# Shaping a minibinder against a Streptomyces Sel1 repeat protein

The target is a Sel1 repeat family protein from an unclassified Streptomyces, and the sequence here may be a single domain of it. Its binding site is mostly helical, with nonpolar side chains set among histidines and charged residues.

Target sequence: MKKDPREALRLFQGSASAGDATAQFNLAGMYLRGIGVKESRGEALGLLRKASEGGLDAASRLLGEMNMEEGDLAEARRCFELAVSQGSYRALMHLGKMYRDGVGGNVDRVRALMCFLKLLDIDNGDGFHEAHDLVWDMTDDEIREGAQLAGRRQEGEVLVDNKKRGKR

Starting binder, 87 residues: MDEEAEAFLEEFEKAQDKYRKAPRKIIKQLIELPGSDDDEKFEELFEEFEEVYKDYKEVVEEIKEAIYEVLEDEDNEELKELLDEIN

In silico complex, binder last:
């Protein structure tokens, strides 16, 4: 028998009311999709803000994505920064691109590089690809700083060496 | 877990396992490569990295497209959750 959305709703509502950030996040997802409840972006946002305040990185990341969709780019950047500070690896690609392109704030290539290289912590090679492209706009000192912030000094030296070779 | 969603999850995890470690291995080889006298090998390793990255993204997109096709005909919450995880 397929999962009963009304049963899932009851479970999440109880835990969410007690302040469980994961339950608040799951209930918000139900409101966004209209599963067991009438779809409501407003109810979802309220729950996600509570879950984010409770320290749940997934909630902060989803708020960032929702603000991106609405064009509120400064708030999206703040949400992704919060998500990363809460331990989100999944927010790093969003945040890195925002730092790289000056979306929602100033360009910050050092922090963009930090974000991209930190993705190697979860074996995400997409980050190193982005880092490889980015370093052509950075000085060697900036590359080393970004790599140090990510805990990836050796990868930073590879990037510096590749840039010296003049191949892109 | 739905049997169909489990099948797609296994396929995605297989793709990750196949392609995840190769970029890390290539990066390790770049770190260990001796100095500037080996420019051709350095370039070959970066080209290999780019190819592995491209191949992985293509496989992941194929899996996503297959999931989207199922979702056009079937309301499957576990597949929707898997798409969120992949994206």
């Amino acid at each position: 028998m397929k999962k009963d959305p009304r049963e899932a709703l009851r479970l999440f509502q109880g835990s969410a009311s007690a302040g469980d950030a994961t339950a608040q996040f799951n209930l918000a997802g139900m409101y966004l999709r209209g599963i067991g409840v009438k779809e409501s972006r407003g109810e979802a946002l309220g729950l996600l803000r509570k879950a984010s305040e409770g320290g749940l990185d997934a909630a902060s990341r989803l708020l960032g994505e929702m603000n991106m969709e609405e064009g509120d780019l400064a708030e999206a950047r703040r949400c992704f920064e919060l998500a990363v500070s809460q331990g989100s690896y999944r927010a790093l690609m969003h945040l890195g691109k925002m730092y790289r392109d000056g979306v929602g704030g100033n360009v910050d290539r050092v922090r963009a590089l930090m974000c991209f290289l930190k993705l190697l912590d979860i074996d995400n090679g997409d980050g190193f690809h982005e880092a490889h492209d980015l370093v052509w706009d950075m000085t060697d000192d900036e590359i080393r700083e970004g790599a140090q912030l990510a805990g990836r000094r050796q990868e930073g030296e590879v990037l510096v060496d590749n840039k010296k070779r003049g191949k892109r | 877990m739905d049997e169909e969603a489990e099948a797609f999850l296994e396929e995605f995890e297989k793709a990750q396992d196949k392609y995840r470690k190769a970029p890390r291995k290539i990066i390790k080889q770049l770190i260990e490569l001796p100095g500037s006298d080996d420019d051709e090998k350095f370039e070959e390793l970066f080209e290999e990295f780019e190819e592995v990255y491209k191949d992985y993204k293509e496989v992941v997109e194929e899996i996503k497209e297959a999931i989207y096709e199922v979702l056009e005909d079937e309301d499957n919450e576990e597949l929707k959750e898997l798409l969120d995880e992949i994206n």

Every structure here, and every gain, loss or tie, is estimated by computation rather than measured. Each step makes replacements in the binder and is compared with the baseline, the best design so far.

## The faces of the helices

Binder helix 2 offers E43 for a salt bridge with target K167 and E50 for a hydrogen bond to target H129. What follows from E to D at position 43 and E to Q at position 50?

The design ranks about the same, and the baseline stays. D43 pairs with target R165 as well as K167, while Q50 bonds to target H132 instead. Elsewhere, binder F46 loses target F128 and binder E77 loses target R33, so gains and losses may cancel.

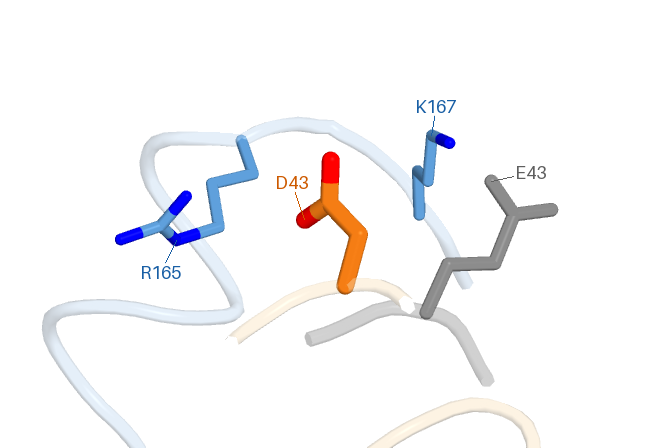
E to D at position 43 near target R165 and K167, with the old side chain gray, the new one orange and target residues blue. Dashes in these pictures mark polar contacts in a single prediction; a bond that most other predictions lack is treated as absent in the text.

Binder F46 nestles among target F128, H132, V158 and N162, and E77 on binder helix 3 pairs with target R33. How does F to K at position 46 fare with E to Y at position 77?

The modelled interaction gets weaker, and the pair is dropped. No reliable pose emerges. Placing a charge against nonpolar side chains is a plausible cost, though the tyrosine may contribute.

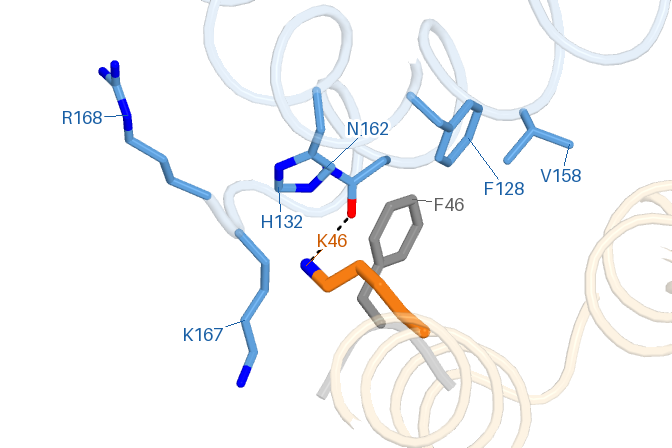
F to K at position 46, with target residues including F128, H132, V158 and N162.

On binder helix 1, L30 rests against target V158, while E85 on helix 3 only grazes target R90. What comes of L to M at position 30 and E to Q at position 85?

This variant ranks lower and is set aside. Its placement is uncertain, so the idea that flexible methionine fits less well than leucine remains a guess.

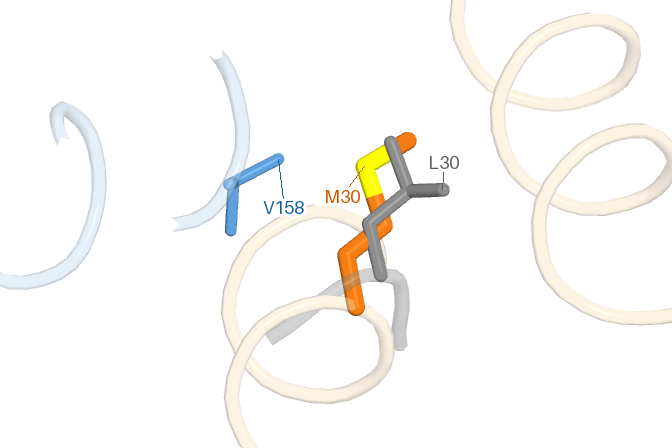
L to M at position 30, beside target V158.

Binder D39 and E43 form salt bridges with target R165 and K167, respectively. What if both charges go, through D to S at position 39 and E to Q at position 43?

The ranking hardly moves, leaving the baseline in place. There is no dependable structure to inspect, but the tie suggests that these salt bridges are dispensable.

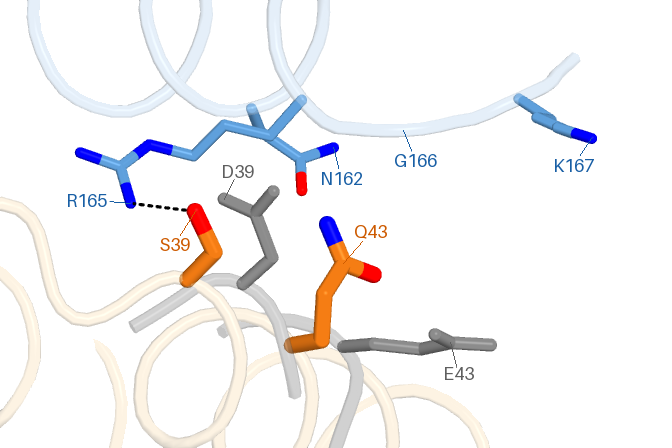
D to S at position 39 and E to Q at position 43, with target N162, R165, G166 and K167.

Binder I27, on helix 1, touches target L120 and F128. What does I to F at position 27 do?

It ranks level with the baseline and is not kept. The ring retains both partners and reaches target E155 and V158, but binder I31 loses E155 and binder E77 loses target R33. The added bulk seems mainly to redistribute contact.

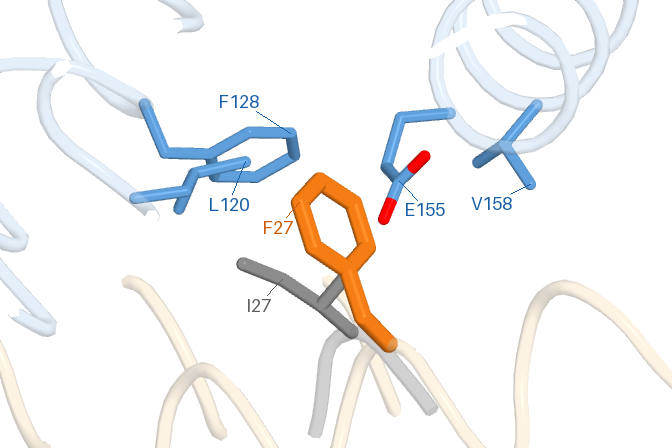
I to F at position 27, among target L120, F128, E155 and V158.

Given the salt bridge from binder E77 to target R33, what is the effect of E to A at position 77?

The modelled interaction is essentially unchanged, and glutamate stays. Alanine makes no lasting contact with the target, which implies that this bridge contributes little.

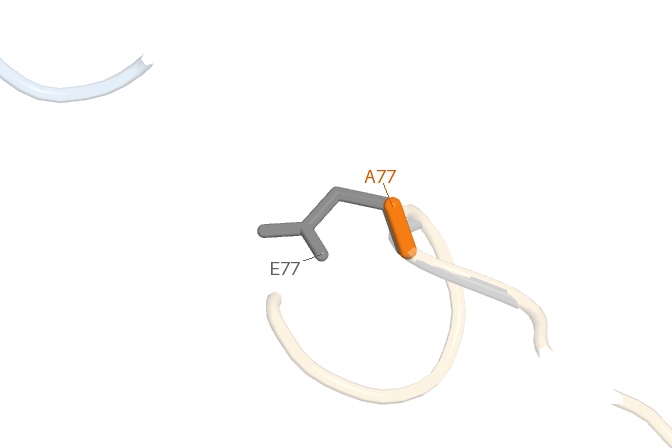
E to A at position 77, with the old binder laid onto the new pose.

Along binder helix 2, F49 lies against target F128 and H129, and K57 pairs with target D126. Where do F to S at position 49 and K to L at position 57 leave the design?

It ranks lower, so neither is adopted. The pose is unresolved. Serine cannot supply a ring's packing surface and leucine cannot form a salt bridge, so either loss could be responsible.

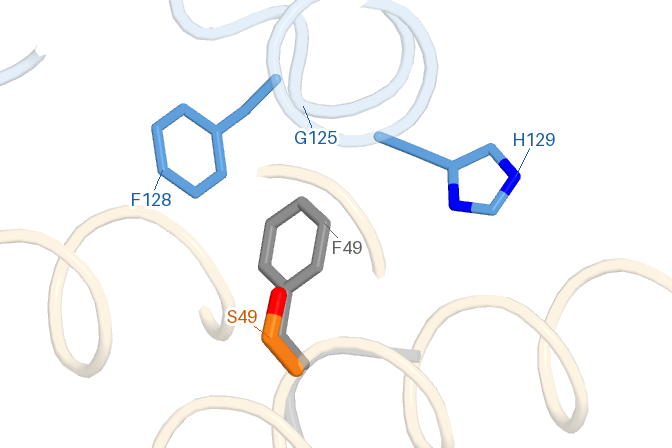
F to S at position 49, with target G125, F128 and H129.

Binder F46 sits by target F128, H132, V158 and N162, whereas binder E85 just brushes target R90. What about F to M at position 46 with E to P at position 85?

The result is a tie, and the baseline holds. The geometry cannot be trusted, but methionine may preserve enough nonpolar surface to stand in for the ring.

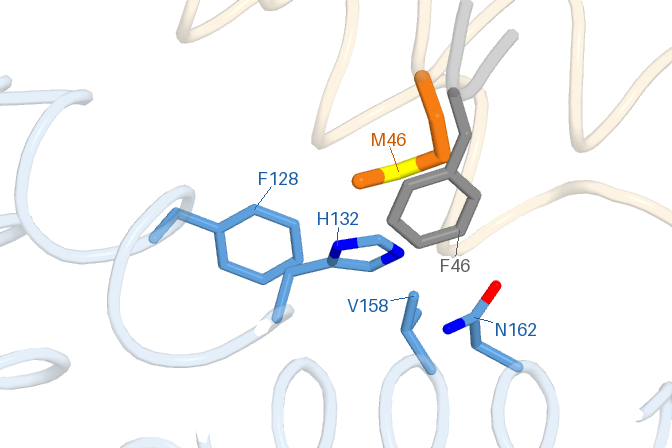
F to M at position 46, with target F128, H132, V158 and N162.

Binder D73 has no stable target partner, unlike F46 in the patch just described. How do F to I at position 46 and D to I at position 73 compare with the baseline?

The variant ranks about equally and is not carried forward. Again no clear pose is found. Taken together, the variants suggest that position 46 accepts nonpolar side chains more readily than a charge, although each includes a second replacement.

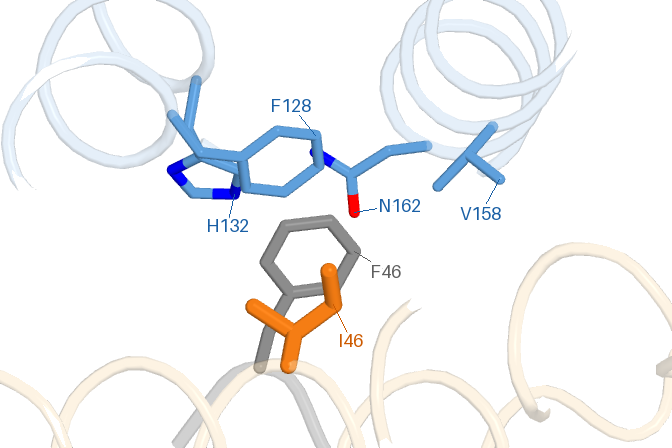
F to I at position 46, with target F128, H132, V158 and N162.

## The loop after helix 1 and its flanking helices

Binder P34 lies in a loop and makes no persistent target contact. What happens with P to S at position 34?

The modelled interaction gets much stronger, and this design becomes the baseline. S34 hydrogen-bonds to target D161. The backbones of binder G35 and S36 now bond to target D161 and R165, respectively, and binder E50 gains a bond to target H132. Serine adds a hydroxyl and lifts proline's backbone restraint, which probably lets the loop settle against this charged edge.

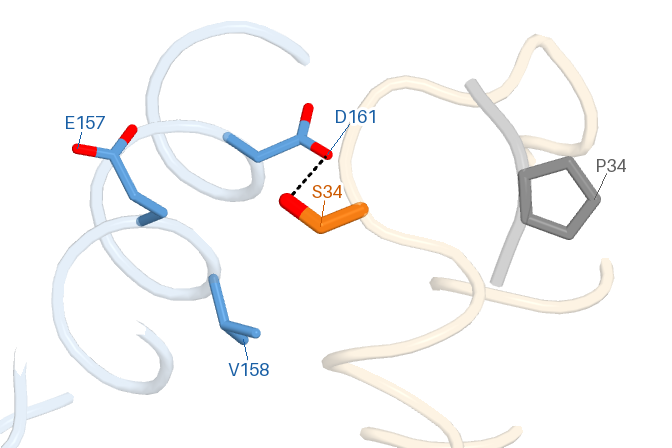
P to S at position 34 near target E157, V158 and D161, with the old binder laid onto the new pose.

On either side of that loop, binder L30 touches target V158 and binder D39 pairs with target R165. What results from L to M at position 30 and D to V at position 39?

The design ranks lower and is discarded. M30 reaches target F128 as well as V158, but V39 scarcely meets R165, and binder E50 loses its bond to target H132. The lost polar contacts may matter. However, an earlier variant tolerates serine at 39, and both variants with M30 rank lower, so methionine is also suspect.

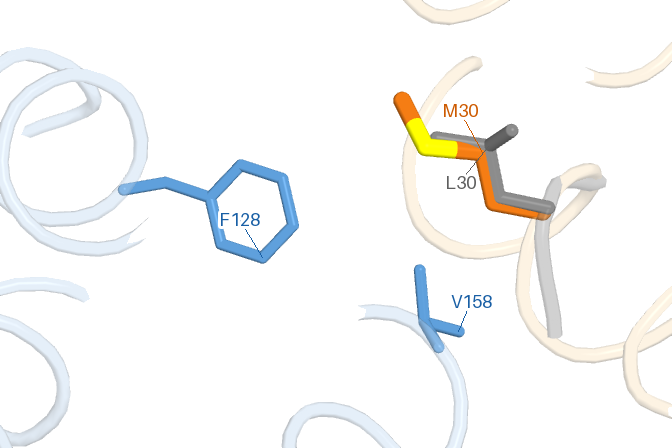
L to M at position 30, with target F128 and V158.

Binder L33 only skims target D161 and R165, and binder K54 on helix 2 has no regular target partner. What do L to S at position 33 and K to Y at position 54 bring?

The pair ranks higher, and both enter the baseline. Y54 lies against target H129, while S33 has only a glancing contact with target R165. The new ring contact is a likely contributor, but neither replacement is tested alone.

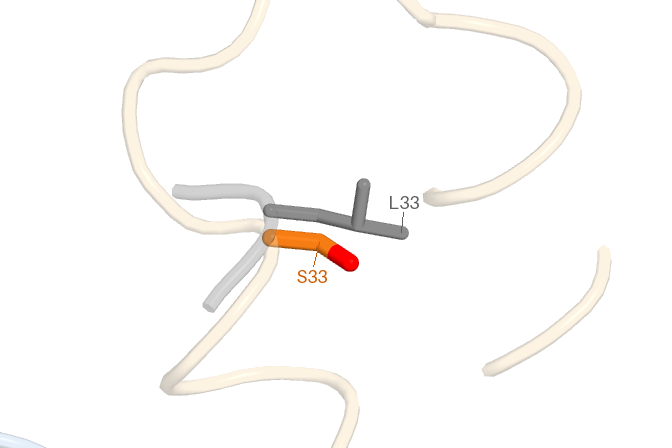
L to S at position 33, with no target residue close enough to draw.

## The loop before helix 3 and the central patch

Neither D75 nor N76, in the binder's next loop, keeps hold of the target. How does the design respond to D to Y at position 75 and N to E at position 76?

Its modelled interaction gets weaker, so the baseline stands. Neither new residue engages the target steadily, and binder F49 loses a contact with target G125. The contacts offer no clear explanation.

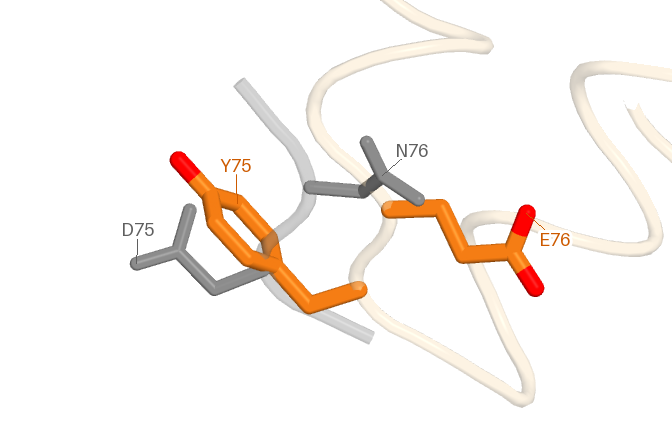
D to Y at position 75 and N to E at position 76, with no target residue close enough to draw.

Binder L30 now touches target F128 and V158, and binder F49 covers target G125, F128 and H129. What follows L to V at position 30 and F to V at position 49?

The variant ranks far lower and is dropped. V30 retains only target V158, and V49 only target F128. Binder Y19 loses its packing against target G125 and its hydrogen bonds to the G125 and D126 backbone, although binder R20 gains contacts with target N124 and D126. The valines are probably too small to fill this part of the interface.

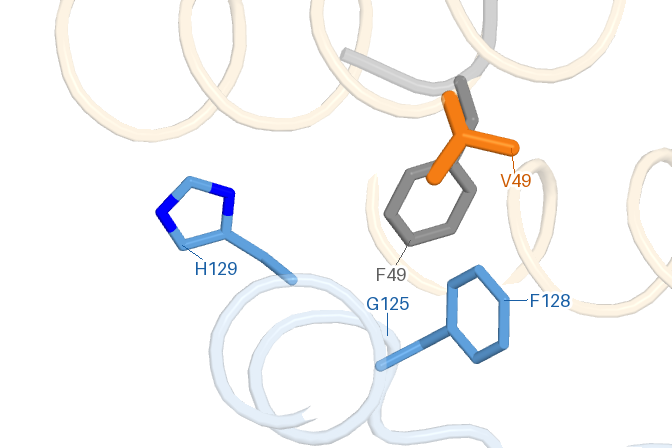
F to V at position 49, with target G125, F128 and H129.

In this baseline, binder I27 leans on target F128. What does I to W at position 27 change?

The modelled interaction gets much weaker, and isoleucine stays. W27 contacts target F128, E155 and V158 and hydrogen-bonds to E155, yet binder Y19 again loses its hold on target G125 and the D126 backbone. The earlier baseline tolerates phenylalanine here, but the larger tryptophan may push helix 1 out of place.

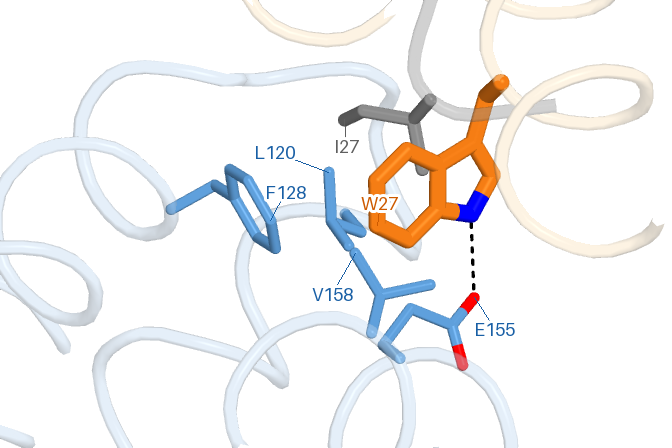
I to W at position 27, among target L120, F128, E155 and V158.

Binder P23, within helix 1, and binder D75 both lack a steady target contact. Where does P to V at position 23 land when combined with D to Y at position 75?

It ranks far higher, and both replacements are kept. V23 sits against target G125, and Y75 makes a backbone hydrogen bond to target K2. Binder R20, I27 and E77 gain packing with target I122, E155 and I35, respectively. Removing proline may relax the helix while adding nonpolar surface. Y75 also appears in a lower-ranking pair, which points toward valine without isolating its effect.

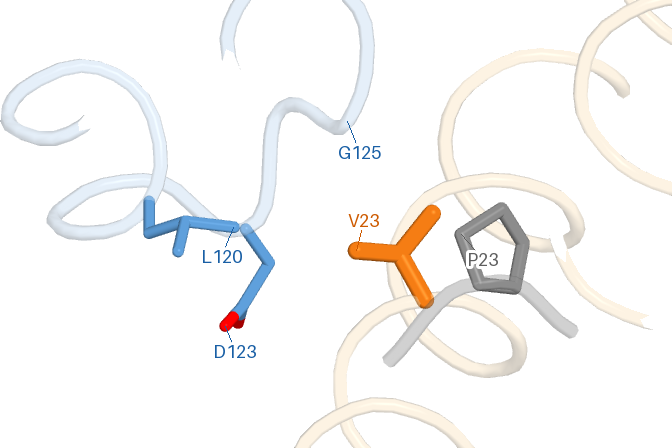
P to V at position 23, with target L120, D123 and G125.

## The arginines at the rim

The backbone of binder S36 bonds to target R165, and binder E81 forms a salt bridge with target R33. What comes of S to T at position 36 and E to D at position 81?

The ranking is about the same, and the baseline is retained. D81 preserves the bridge, T36 only brushes R165, and binder S34 gains contact with target V158. These small shifts may offset each other.

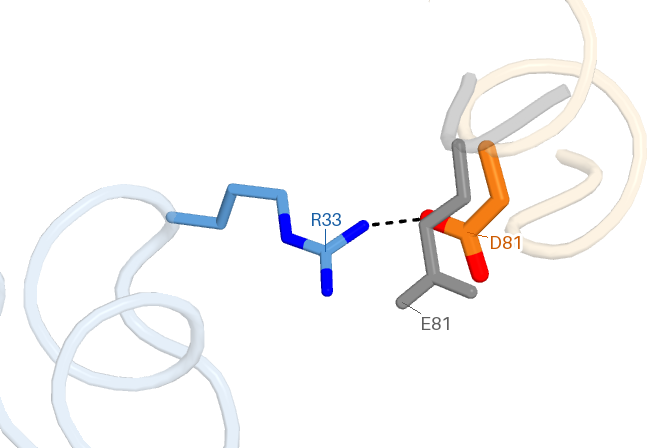
E to D at position 81, beside target R33.

## The whole interface

The best design carries P to V at position 23, L to S at position 33, P to S at position 34, K to Y at position 54 and D to Y at position 75. It ranks far higher than the start, and its interface is predicted with confidence.

Final sequence: MDEEAEAFLEEFEKAQDKYRKAVRKIIKQLIESSGSDDDEKFEELFEEFEEVYYDYKEVVEEIKEAIYEVLEDEYNEELKELLDEIN

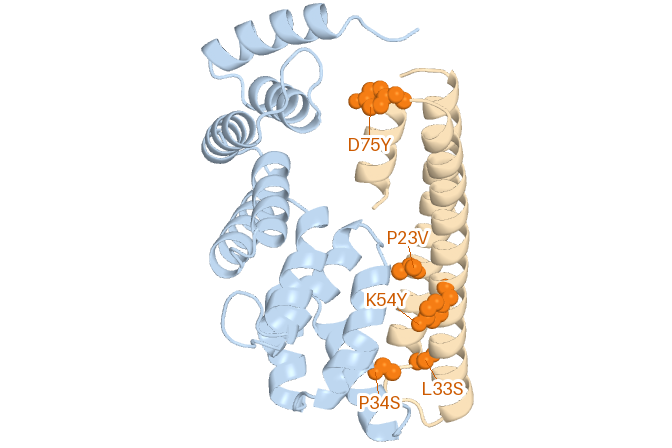
The final complex, with the target pale blue, the binder pale orange and side chains that differ from the start as orange spheres.

The predictions favor nonpolar side chains at binder positions 27, 30, 31, 42, 46 and 49, covering the patch around target F128 and V158. Beside it, binder Y19 and V23 meet target G125, and binder Y53 and Y54 lie against target H129. The clearest single preference is serine at binder position 34, in a loop that hydrogen-bonds to target D161 and R165. The salt bridges from binder positions 39, 43 and 77 appear more negotiable.

The predictions argue against tryptophan at binder position 27. From paired replacements, they also caution against lysine at 46, small side chains at 49, and methionine or valine at 30. They favor filling the central patch without crowding it, while keeping binder Y19 within reach of the target's backbone.